The target is the ribosomal silencing factor RsfS from Bacillota.

Target sequence: MENLAKFVKSLDEKHAEDIVVLDMQNHSPIYDYMIITTAKNDRLAQGIIRELKDLEGTTDLTLKHIEGAHHAEWVLADFGTIVVHVFTPETRLEYNLEKLWADVPRVNIEGMLV

Starting nanobody, numbered sequentially along the chain: EVQLLESGGGEVQPGGSLRLSCAASGFLFIFSQMSWYRQAPGKQREWVSYISFGGKTEYAESVKGRFTISRDNAKNTLYLQMSSLRAEDTAVYYCAKPRIYSRNPRNPDDMAVWGQGTLVTVKP

In silico complex, binder last:
């Protein structure tokens, strides 16, 4: 939960939009949380990618793997227990991970954004 | 590091069956599209089949009805069940992983990682 709040705050500060957090703890043996968010354009996506890499230094999580950094229609950052998906608006609707996991509980992130 | 390791190749008689496996590591397999390709001696590498992370499958016309692609996300493993094998199916078979966002999963130029391959020989 403390690490999750750091991720959400950092994404919001870098202008990631429509941040959704899925509580995967009862639906995945591997991941605790999946974060899905939108970057309006490639420049914002690159800023978000840099911030995600920096979170390794400010949390006890290690960035295990990142994909999509060069063509940021879909960026996946794997921190083990937290997985972050950053999409462009059109690509978010195309793959629609939220619909694929529609039965997974959402985390209320309002307190993380203040 | 991302690794793909094929296995299950070997020699079979015409009409026989084999199951190929591809063990994946170093990436989130569940979110990746996966493909099989093959390369016969003296020929270009050709697309055989793909499976989306949501389980949608497509096949090259030459293998439709004979080959079945599947995945086991719990084991990070991709499969190709081959049946009714013909001499023309003799090739090195490759597991391949595209970039996470790929506009054409049938295009080998969209593949980011290749396995080393497993040889399938269908005897004349």
């Amino acid at each position: 939960m403390e690490n999750l709040a750091k991720f959400v705050k950092s994404l919001d500060e870098k202008h990631a939009e429509d941040i959704v957090v899925l509580d995967m703890q009862n639906h995945s043996p591997i991941y605790d949380y999946m974060i899905i968010t939108t970057a309006k354009n490639d420049r914002l996506a690159q800023g978000i990618i840099r911030e995600l890499k920096d979170l390794e230094g400010t949390t006890d999580l290690t960035l295990k793997h990142i994909e999509g950094a060069h063509h940021a229609e879909w960026v996946l950052a794997d921190f083990g227990t937290i997985v972050v998906h950053v999409f462009t608006p059109e690509t978010r609707l195309e793959y629609n991970l939220e619909k694929l996991w529609a039965d997974v509980p959402r985390v209320n992130i309002e307190g993380m954004l203040v | 590091e991302v690794q793909l390791l094929e296995s299950g190749g070997g020699e079979v008689q015409p009409g026989g069956s084999l199951r190929l496996s591809c063990a994946a590591s170093g990436f989130l397999f569940i979110f990746s599209q996966m493909s099989w390709y093959r390369q016969a001696p003296g020929k270009q590498r050709e697309w055989v089949s793909y499976i989306s992370f949501g389980g949608k499958t497509e096949y090259a016309e030459s293998v439709k009805g004979r080959f079945t692609i599947s995945r086991d996300n719990a084991k990070n493993t991709l499969y190709l069940q081959m049946s009714s094998l013909r001499a023309e199916d003799t090739a090195v078979y490759y597991c391949a992983k595209p970039r996470i966002y790929s506009r054409n999963p049938r295009n080998p130029d969209d593949m980011a990682v290749w396995g080393q391959g497993t040889l399938v020989t269908v005897k004349p």

All structures and effects described here come from computational prediction, not from measurement.

Q: What happens with asparagine in place of both Phe27 and Ile100 of the binder? Phe27, in CDR1, rests on target His65, and Ile100, in CDR3, lies against target Glu67, Trp74 and Leu76.

A: The variant ranks far lower than the starting design, which remains the baseline. No reliable binding pose emerges. Losing two hydrophobic contacts is a plausible cause, though their effects cannot be separated.

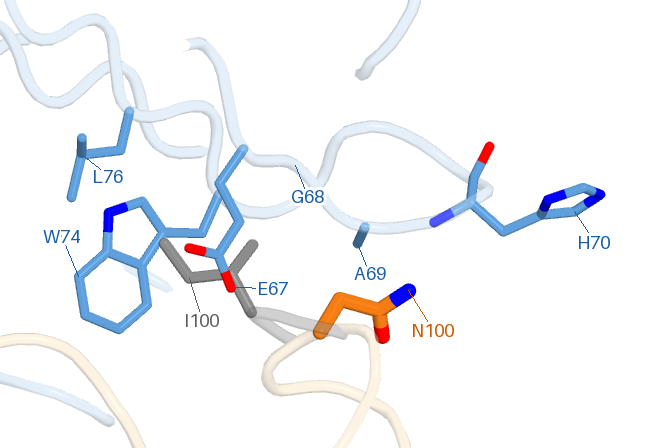
Asparagine (orange) in place of binder Ile100 (gray), with target residues in blue, including Glu67, Trp74 and Leu76. Throughout, dashed lines are the polar contacts of just the one model drawn; the text follows the consensus of the predictions, so the two can differ.

Q: Binder Lys97, in CDR3, forms a salt bridge with target Glu67. What does tyrosine in its place do?

A: This is predicted to be strongly deleterious, and the binder's placement becomes uncertain. Tyrosine has no positive charge to offer Glu67, which suggests that the salt bridge matters.

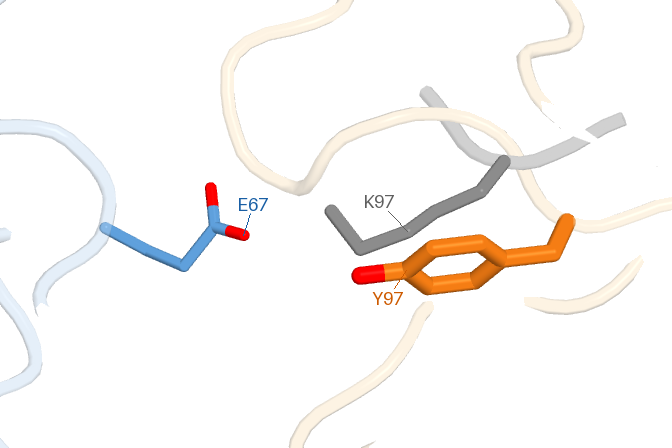
Tyrosine in place of binder Lys97, beside target Glu67.

Q: What about tyrosine in place of Phe31, a CDR1 residue that nestles among target Met34, Leu76, His85 and Trp101?

A: It ranks worse, with no dependable pose. The only addition is a hydroxyl, which may be hard to accommodate in this largely nonpolar pocket.

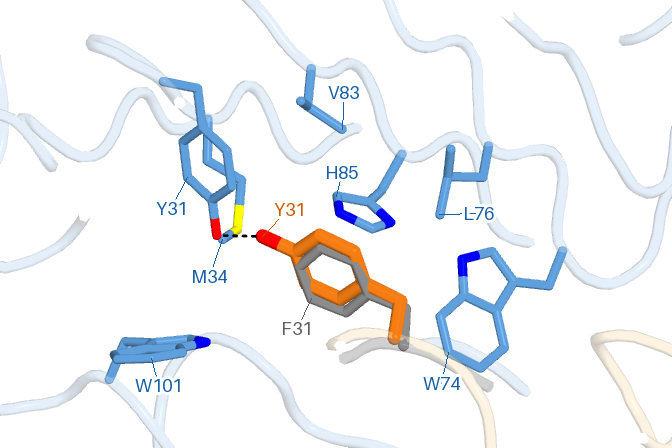
Tyrosine in place of binder Phe31, among target Met34, Leu76, His85 and Trp101.

Q: In CDR2, Phe53 contacts target Trp74, Tyr95, Leu97 and Leu100. How does isoleucine fare in its place?

A: The substitution is predicted to be beneficial, and this variant becomes the baseline. Ile53 keeps only target Trp74 and Leu100, while binder Ile30 gains contact with target Trp101. A smaller hydrophobic side chain may let the neighbouring loop settle closer.

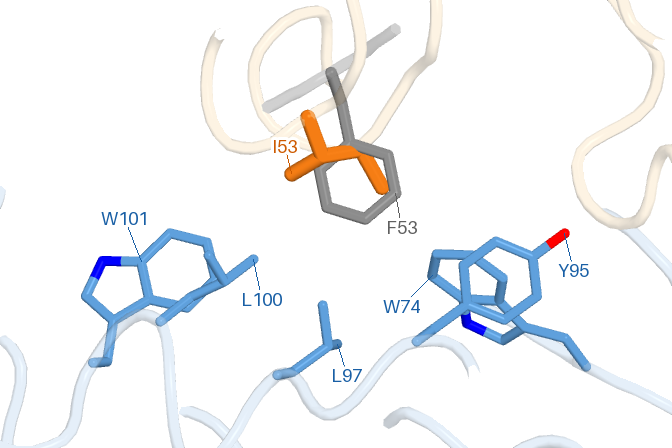
Isoleucine in place of binder Phe53, near target Trp74, Tyr95, Leu97 and Leu100.

Q: What does methionine in place of binder Phe31 do in the pocket formed by target Met34, Leu76, His85 and Trp101?

A: The modelled interaction gets weaker. Methionine reaches target Leu97 but gives up Met34, and binder Leu28 loses contact with target Asp78. A flexible chain probably fills this space less well than a flat ring.

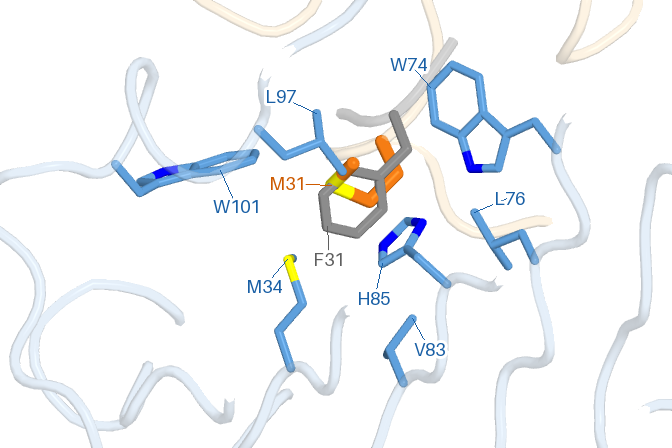
Methionine in place of binder Phe31, among target Met34, Leu76, His85, Leu97 and Trp101.

Q: Arg103, in CDR3, pairs its charge with target Glu73. What if phenylalanine takes its place?

A: The variant ranks lower. The ring leans on target Glu94, but that seems a poor exchange for a salt bridge on this acidic patch.

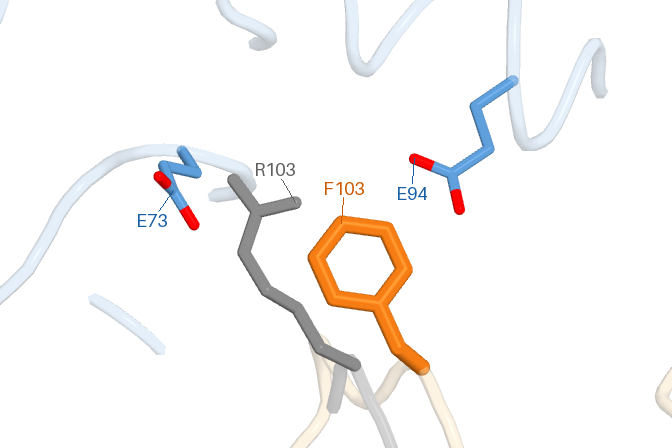
Phenylalanine in place of binder Arg103, near target Glu73 and Glu94.

Q: How does the binder fare with leucine in place of Phe27 and glutamate in place of Leu28? Phe27 touches target His65, and Leu28 touches target Leu76, Asp78 and Val83.

A: It ranks far worse and cannot be placed with confidence. Glutamate would bring a negative charge close to Asp78, a likely source of repulsion, although the substitution at 27 may contribute.

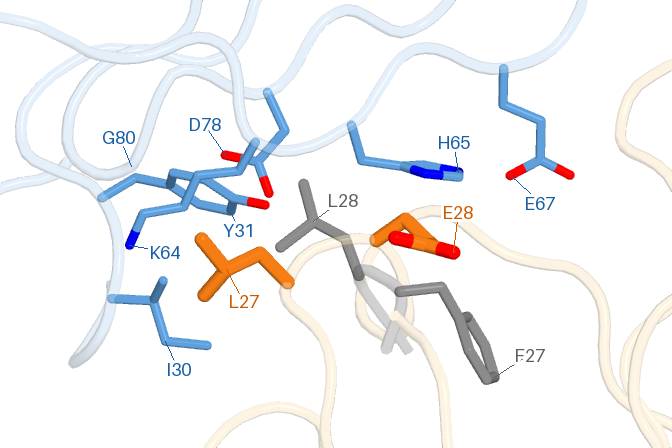
Leucine and glutamate in place of binder Phe27 and Leu28, near target Tyr31, His65 and Asp78.

Q: What follows from threonine in place of Phe27 and tyrosine in place of Ile30, CDR1 residues that meet target His65 and Trp101, respectively?

A: The pair is predicted to be highly deleterious. Without a trustworthy pose, contacts cannot show whether the lost ring at 27 or the added bulk at 30 is responsible.

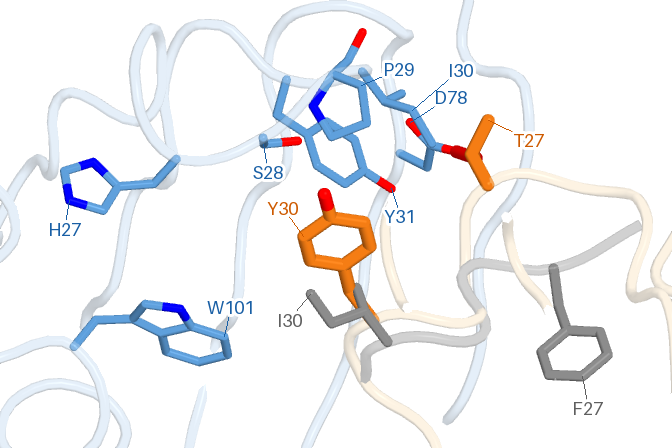
Threonine and tyrosine in place of binder Phe27 and Ile30, near target Tyr31, Asp78 and Trp101.

Q: Binder Leu28 sits against target Leu76, Asp78 and Val83, while binder Arg103 bridges to target Glu73. What does tyrosine in place of each do?

A: The ranking falls sharply, and the pose is unresolved. Crowding at 28 and the loss of charge at 103 are both possible causes.

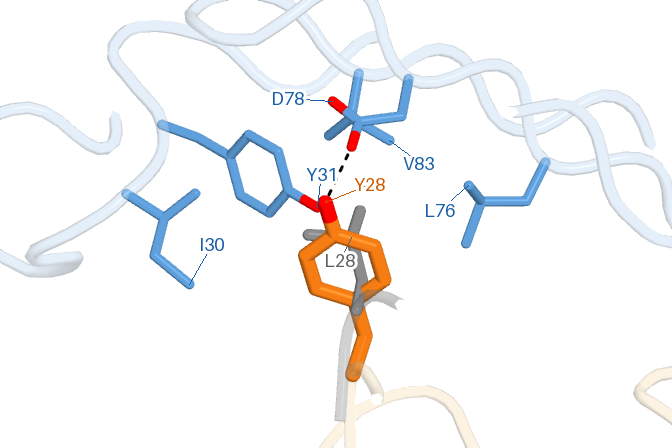
Tyrosine in place of binder Leu28, near target Tyr31, Leu76, Asp78 and Val83.

Q: What about threonine in place of binder Ile100, which covers target Glu67, Trp74 and Leu76?

A: This ranks worse. Threonine hydrogen-bonds to Glu67 and still touches Trp74, but no longer reaches Leu76. The new polar bond apparently fails to repay the lost hydrophobic packing.

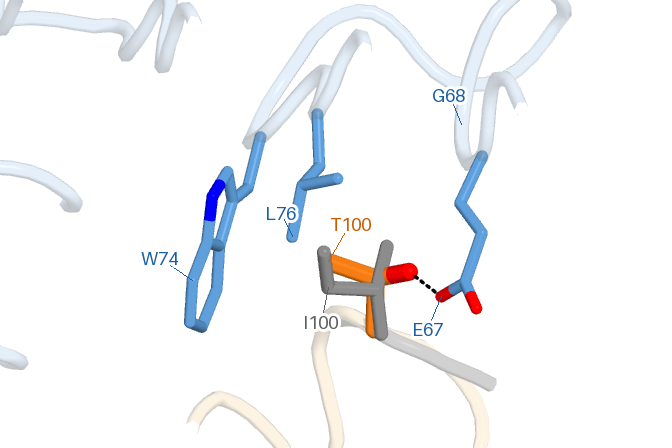
Threonine in place of binder Ile100, beside target Glu67, Trp74 and Leu76.

Q: Binder Ile30 leans on target Trp101. How does threonine in its place compare?

A: The modelled interaction weakens. Threonine touches the same tryptophan, so the contacts alone do not explain the result. Its smaller nonpolar surface may suit the ring less well.

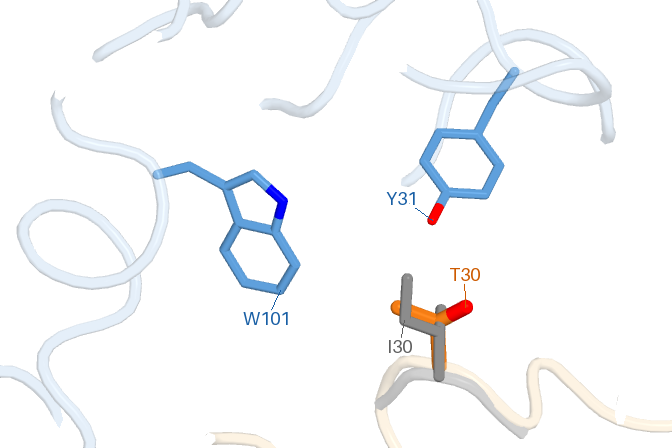
Threonine in place of binder Ile30, near target Tyr31 and Trp101.

Q: What is the effect of isoleucine in place of binder Leu28, next to target Leu76, Asp78 and Val83?

A: It is predicted to be deleterious. Isoleucine trades target Val83 for target Tyr31. Binder Phe31 picks up that valine, but binder Ile30 loses target Trp101. Branching nearer the backbone may shift how CDR1 sits.

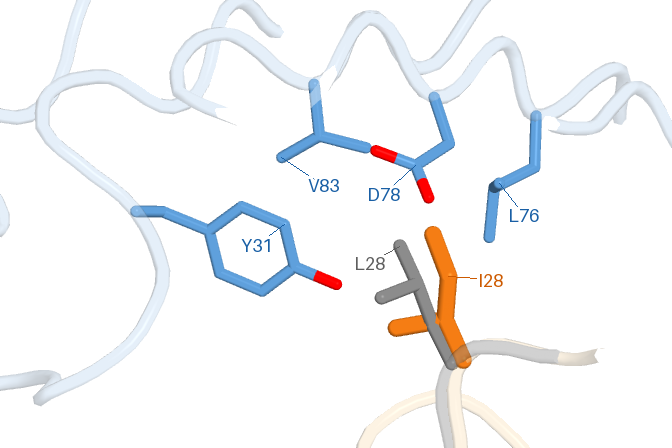
Isoleucine in place of binder Leu28, near target Tyr31, Leu76, Asp78 and Val83.

Q: Gly54, in CDR2, only grazes target Leu100. What happens with leucine in its place?

A: The variant ranks lower. Leucine does pack against Leu100, and binder Phe31 gains target Trp74, so the contacts offer no explanation. The loop may need glycine's backbone freedom.

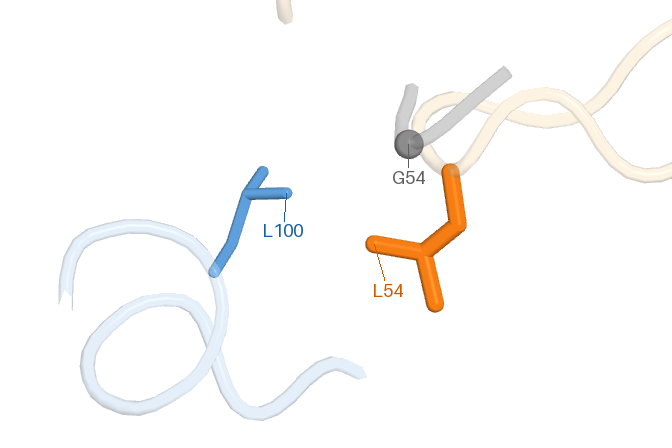
Leucine in place of binder Gly54, beside target Leu100.

Q: How does the binder respond to threonine in place of Phe31 and asparagine in place of Arg103? The ring contacts target Met34, Leu76, His85 and Trp101, and the arginine pairs with target Glu73.

A: It ranks much lower, and no convincing pose is found. Removing a pocket-filling ring and a salt bridge together probably takes away too much support.

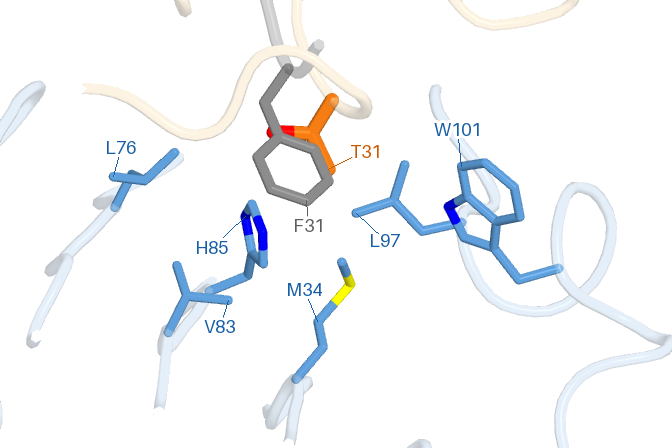
Threonine in place of binder Phe31, among target Met34, Leu76, His85 and Trp101.

Q: Tyr101, in CDR3, lies against target Glu73, Thr91 and Tyr95. What does glycine in its place do?

A: The modelled interaction gets stronger, and Gly101 joins Ile53 in the baseline. A backbone hydrogen bond links glycine to target Tyr95, while binder Arg103 gains a hydrogen bond to target Thr91 and a salt bridge to Glu94. Removing the ring seems to give the arginine access to that helix.

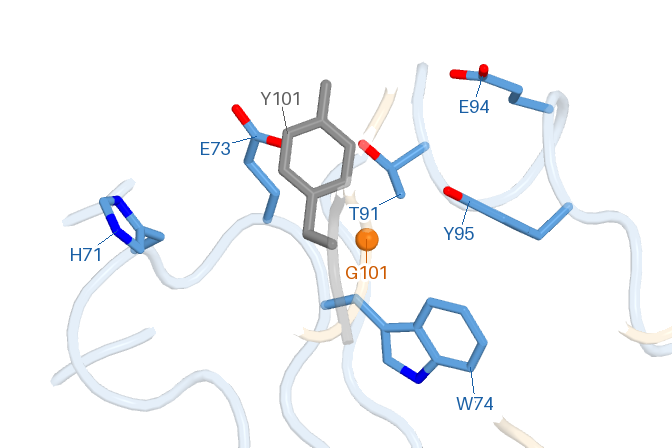
Glycine in place of binder Tyr101, near target Glu73, Thr91, Glu94 and Tyr95.

Q: What about serine in place of binder Leu28 together with alanine in place of Gly101? In this baseline, the leucine touches target Tyr31, Leu76, Asp78 and Val83, and the glycine has its backbone bond to target Tyr95.

A: The variant ranks far higher, and both substitutions are carried forward. Ser28 stays against target Leu76 and hydrogen-bonds to Asp78. Ala101 keeps the backbone bond and adds contact with target Glu73 and Trp74. Elsewhere, binder Gly26 gains a backbone hydrogen bond to target His65, binder Phe31 reaches target Val83, and binder Ile53 meets target Trp101. Two small side chains may allow a closer overall fit, but neither can be credited alone.

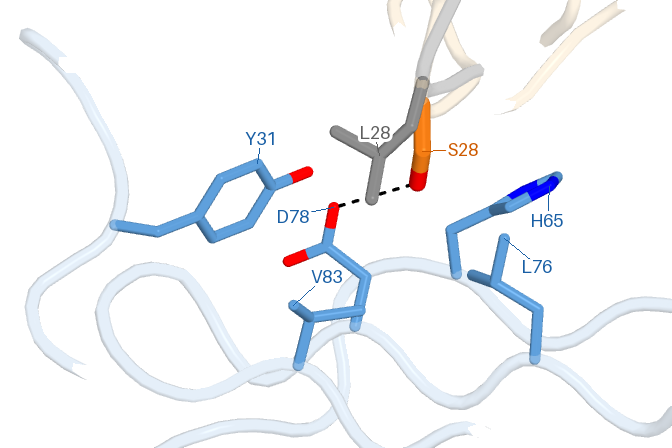
Serine in place of binder Leu28, near target Tyr31, Leu76, Asp78 and Val83.

Q: Binder Ala101 touches target Glu73 and Trp74 and bonds through its backbone to Tyr95. What if lysine takes its place?

A: The modelled interaction gets much weaker. Lysine lies along target Thr91 and Tyr95 and forms a salt bridge with Glu94. However, binder Arg103 loses its own bridge to that glutamate, and binder Ser102 loses a backbone bond to target Tyr95. The long side chain appears to displace its neighbours' interactions.

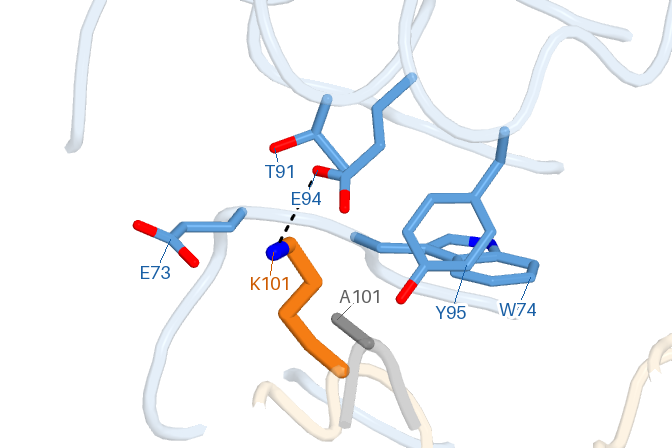
Lysine in place of binder Ala101, near target Glu73, Trp74, Thr91, Glu94 and Tyr95.

Q: What comes of isoleucine in place of Ser28 and glutamate in place of Gln33, both in CDR1? The serine touches target Leu76 and bonds to Asp78, while the glutamine just brushes target Tyr95.

A: The combination ranks worse. Ile28 contacts target Tyr31, Leu76, Asp78 and Val83 without the hydrogen bond, and Glu33 remains peripheral. Binder Phe31 loses target Tyr31, and binder Ala101 loses both target Glu73 and its bond to Tyr95. Bulk at 28 could be shifting the binder, though the new charge may also matter.

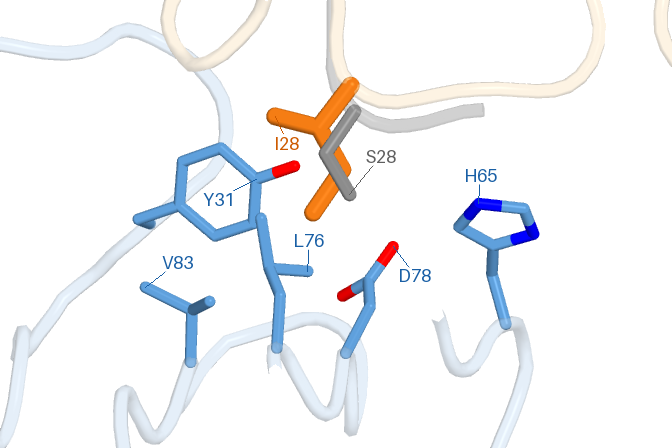
Isoleucine in place of binder Ser28, near target Tyr31, Leu76, Asp78 and Val83.

Q: How does arginine fare in place of binder Ser28, which rests on target Leu76 and hydrogen-bonds to Asp78?

A: It is predicted to be deleterious. Arginine packs against target Tyr31 and Asp78, forms a salt bridge with the latter, and hydrogen-bonds to the backbone of target Gly80. Meanwhile, binder Gly26, Phe31 and Ile53 lose their respective links to target His65, Val83 and Trp101. The local gains seem to cost the wider fit.

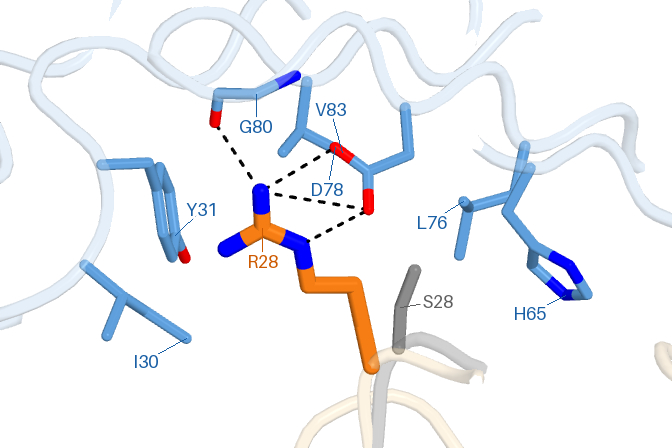
Arginine in place of binder Ser28, near target Tyr31, Leu76, Asp78 and Gly80.

The best design has serine in place of Leu28, isoleucine in place of Phe53 and alanine in place of Tyr101. It ranks far higher than the start, and its interface is confidently predicted.

Final sequence: EVQLLESGGGEVQPGGSLRLSCAASGFSFIFSQMSWYRQAPGKQREWVSYISIGGKTEYAESVKGRFTISRDNAKNTLYLQMSSLRAEDTAVYYCAKPRIASRNPRNPDDMAVWGQGTLVTVKP

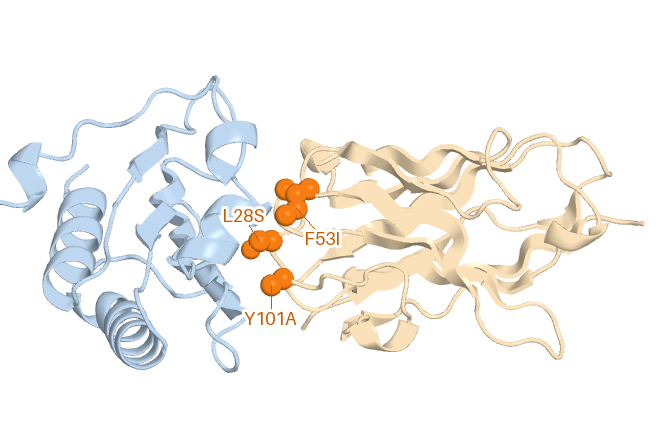
The final complex, with the target pale blue, the binder pale orange and the side chains that differ from the start as orange spheres.

The predictions favor a binder with a hydrophobic centre. Phe31 fills the pocket around target Met34, Leu76, His85 and Trp101, outranking both tyrosine and methionine. Isoleucine suits binder positions 53 and 100, both against target Trp74, and also position 30. Around this centre, binder Lys97 pairs with target Glu67, and binder Arg103 with target Glu73 and Glu94. Binder Gly26 and Phe27 meet target His65, although Phe27 is never varied alone.

Small residues are favored elsewhere in the binder: glycine at 54, and serine at 28 together with alanine at 101, which hydrogen-bond to target Asp78 and Tyr95, respectively. The predictions argue against adding bulk at those positions, putting polar groups at 30, 31 or 100, or removing the positive charges at 97 and 103. Even a new salt bridge can accompany a lower rank when contacts elsewhere are lost.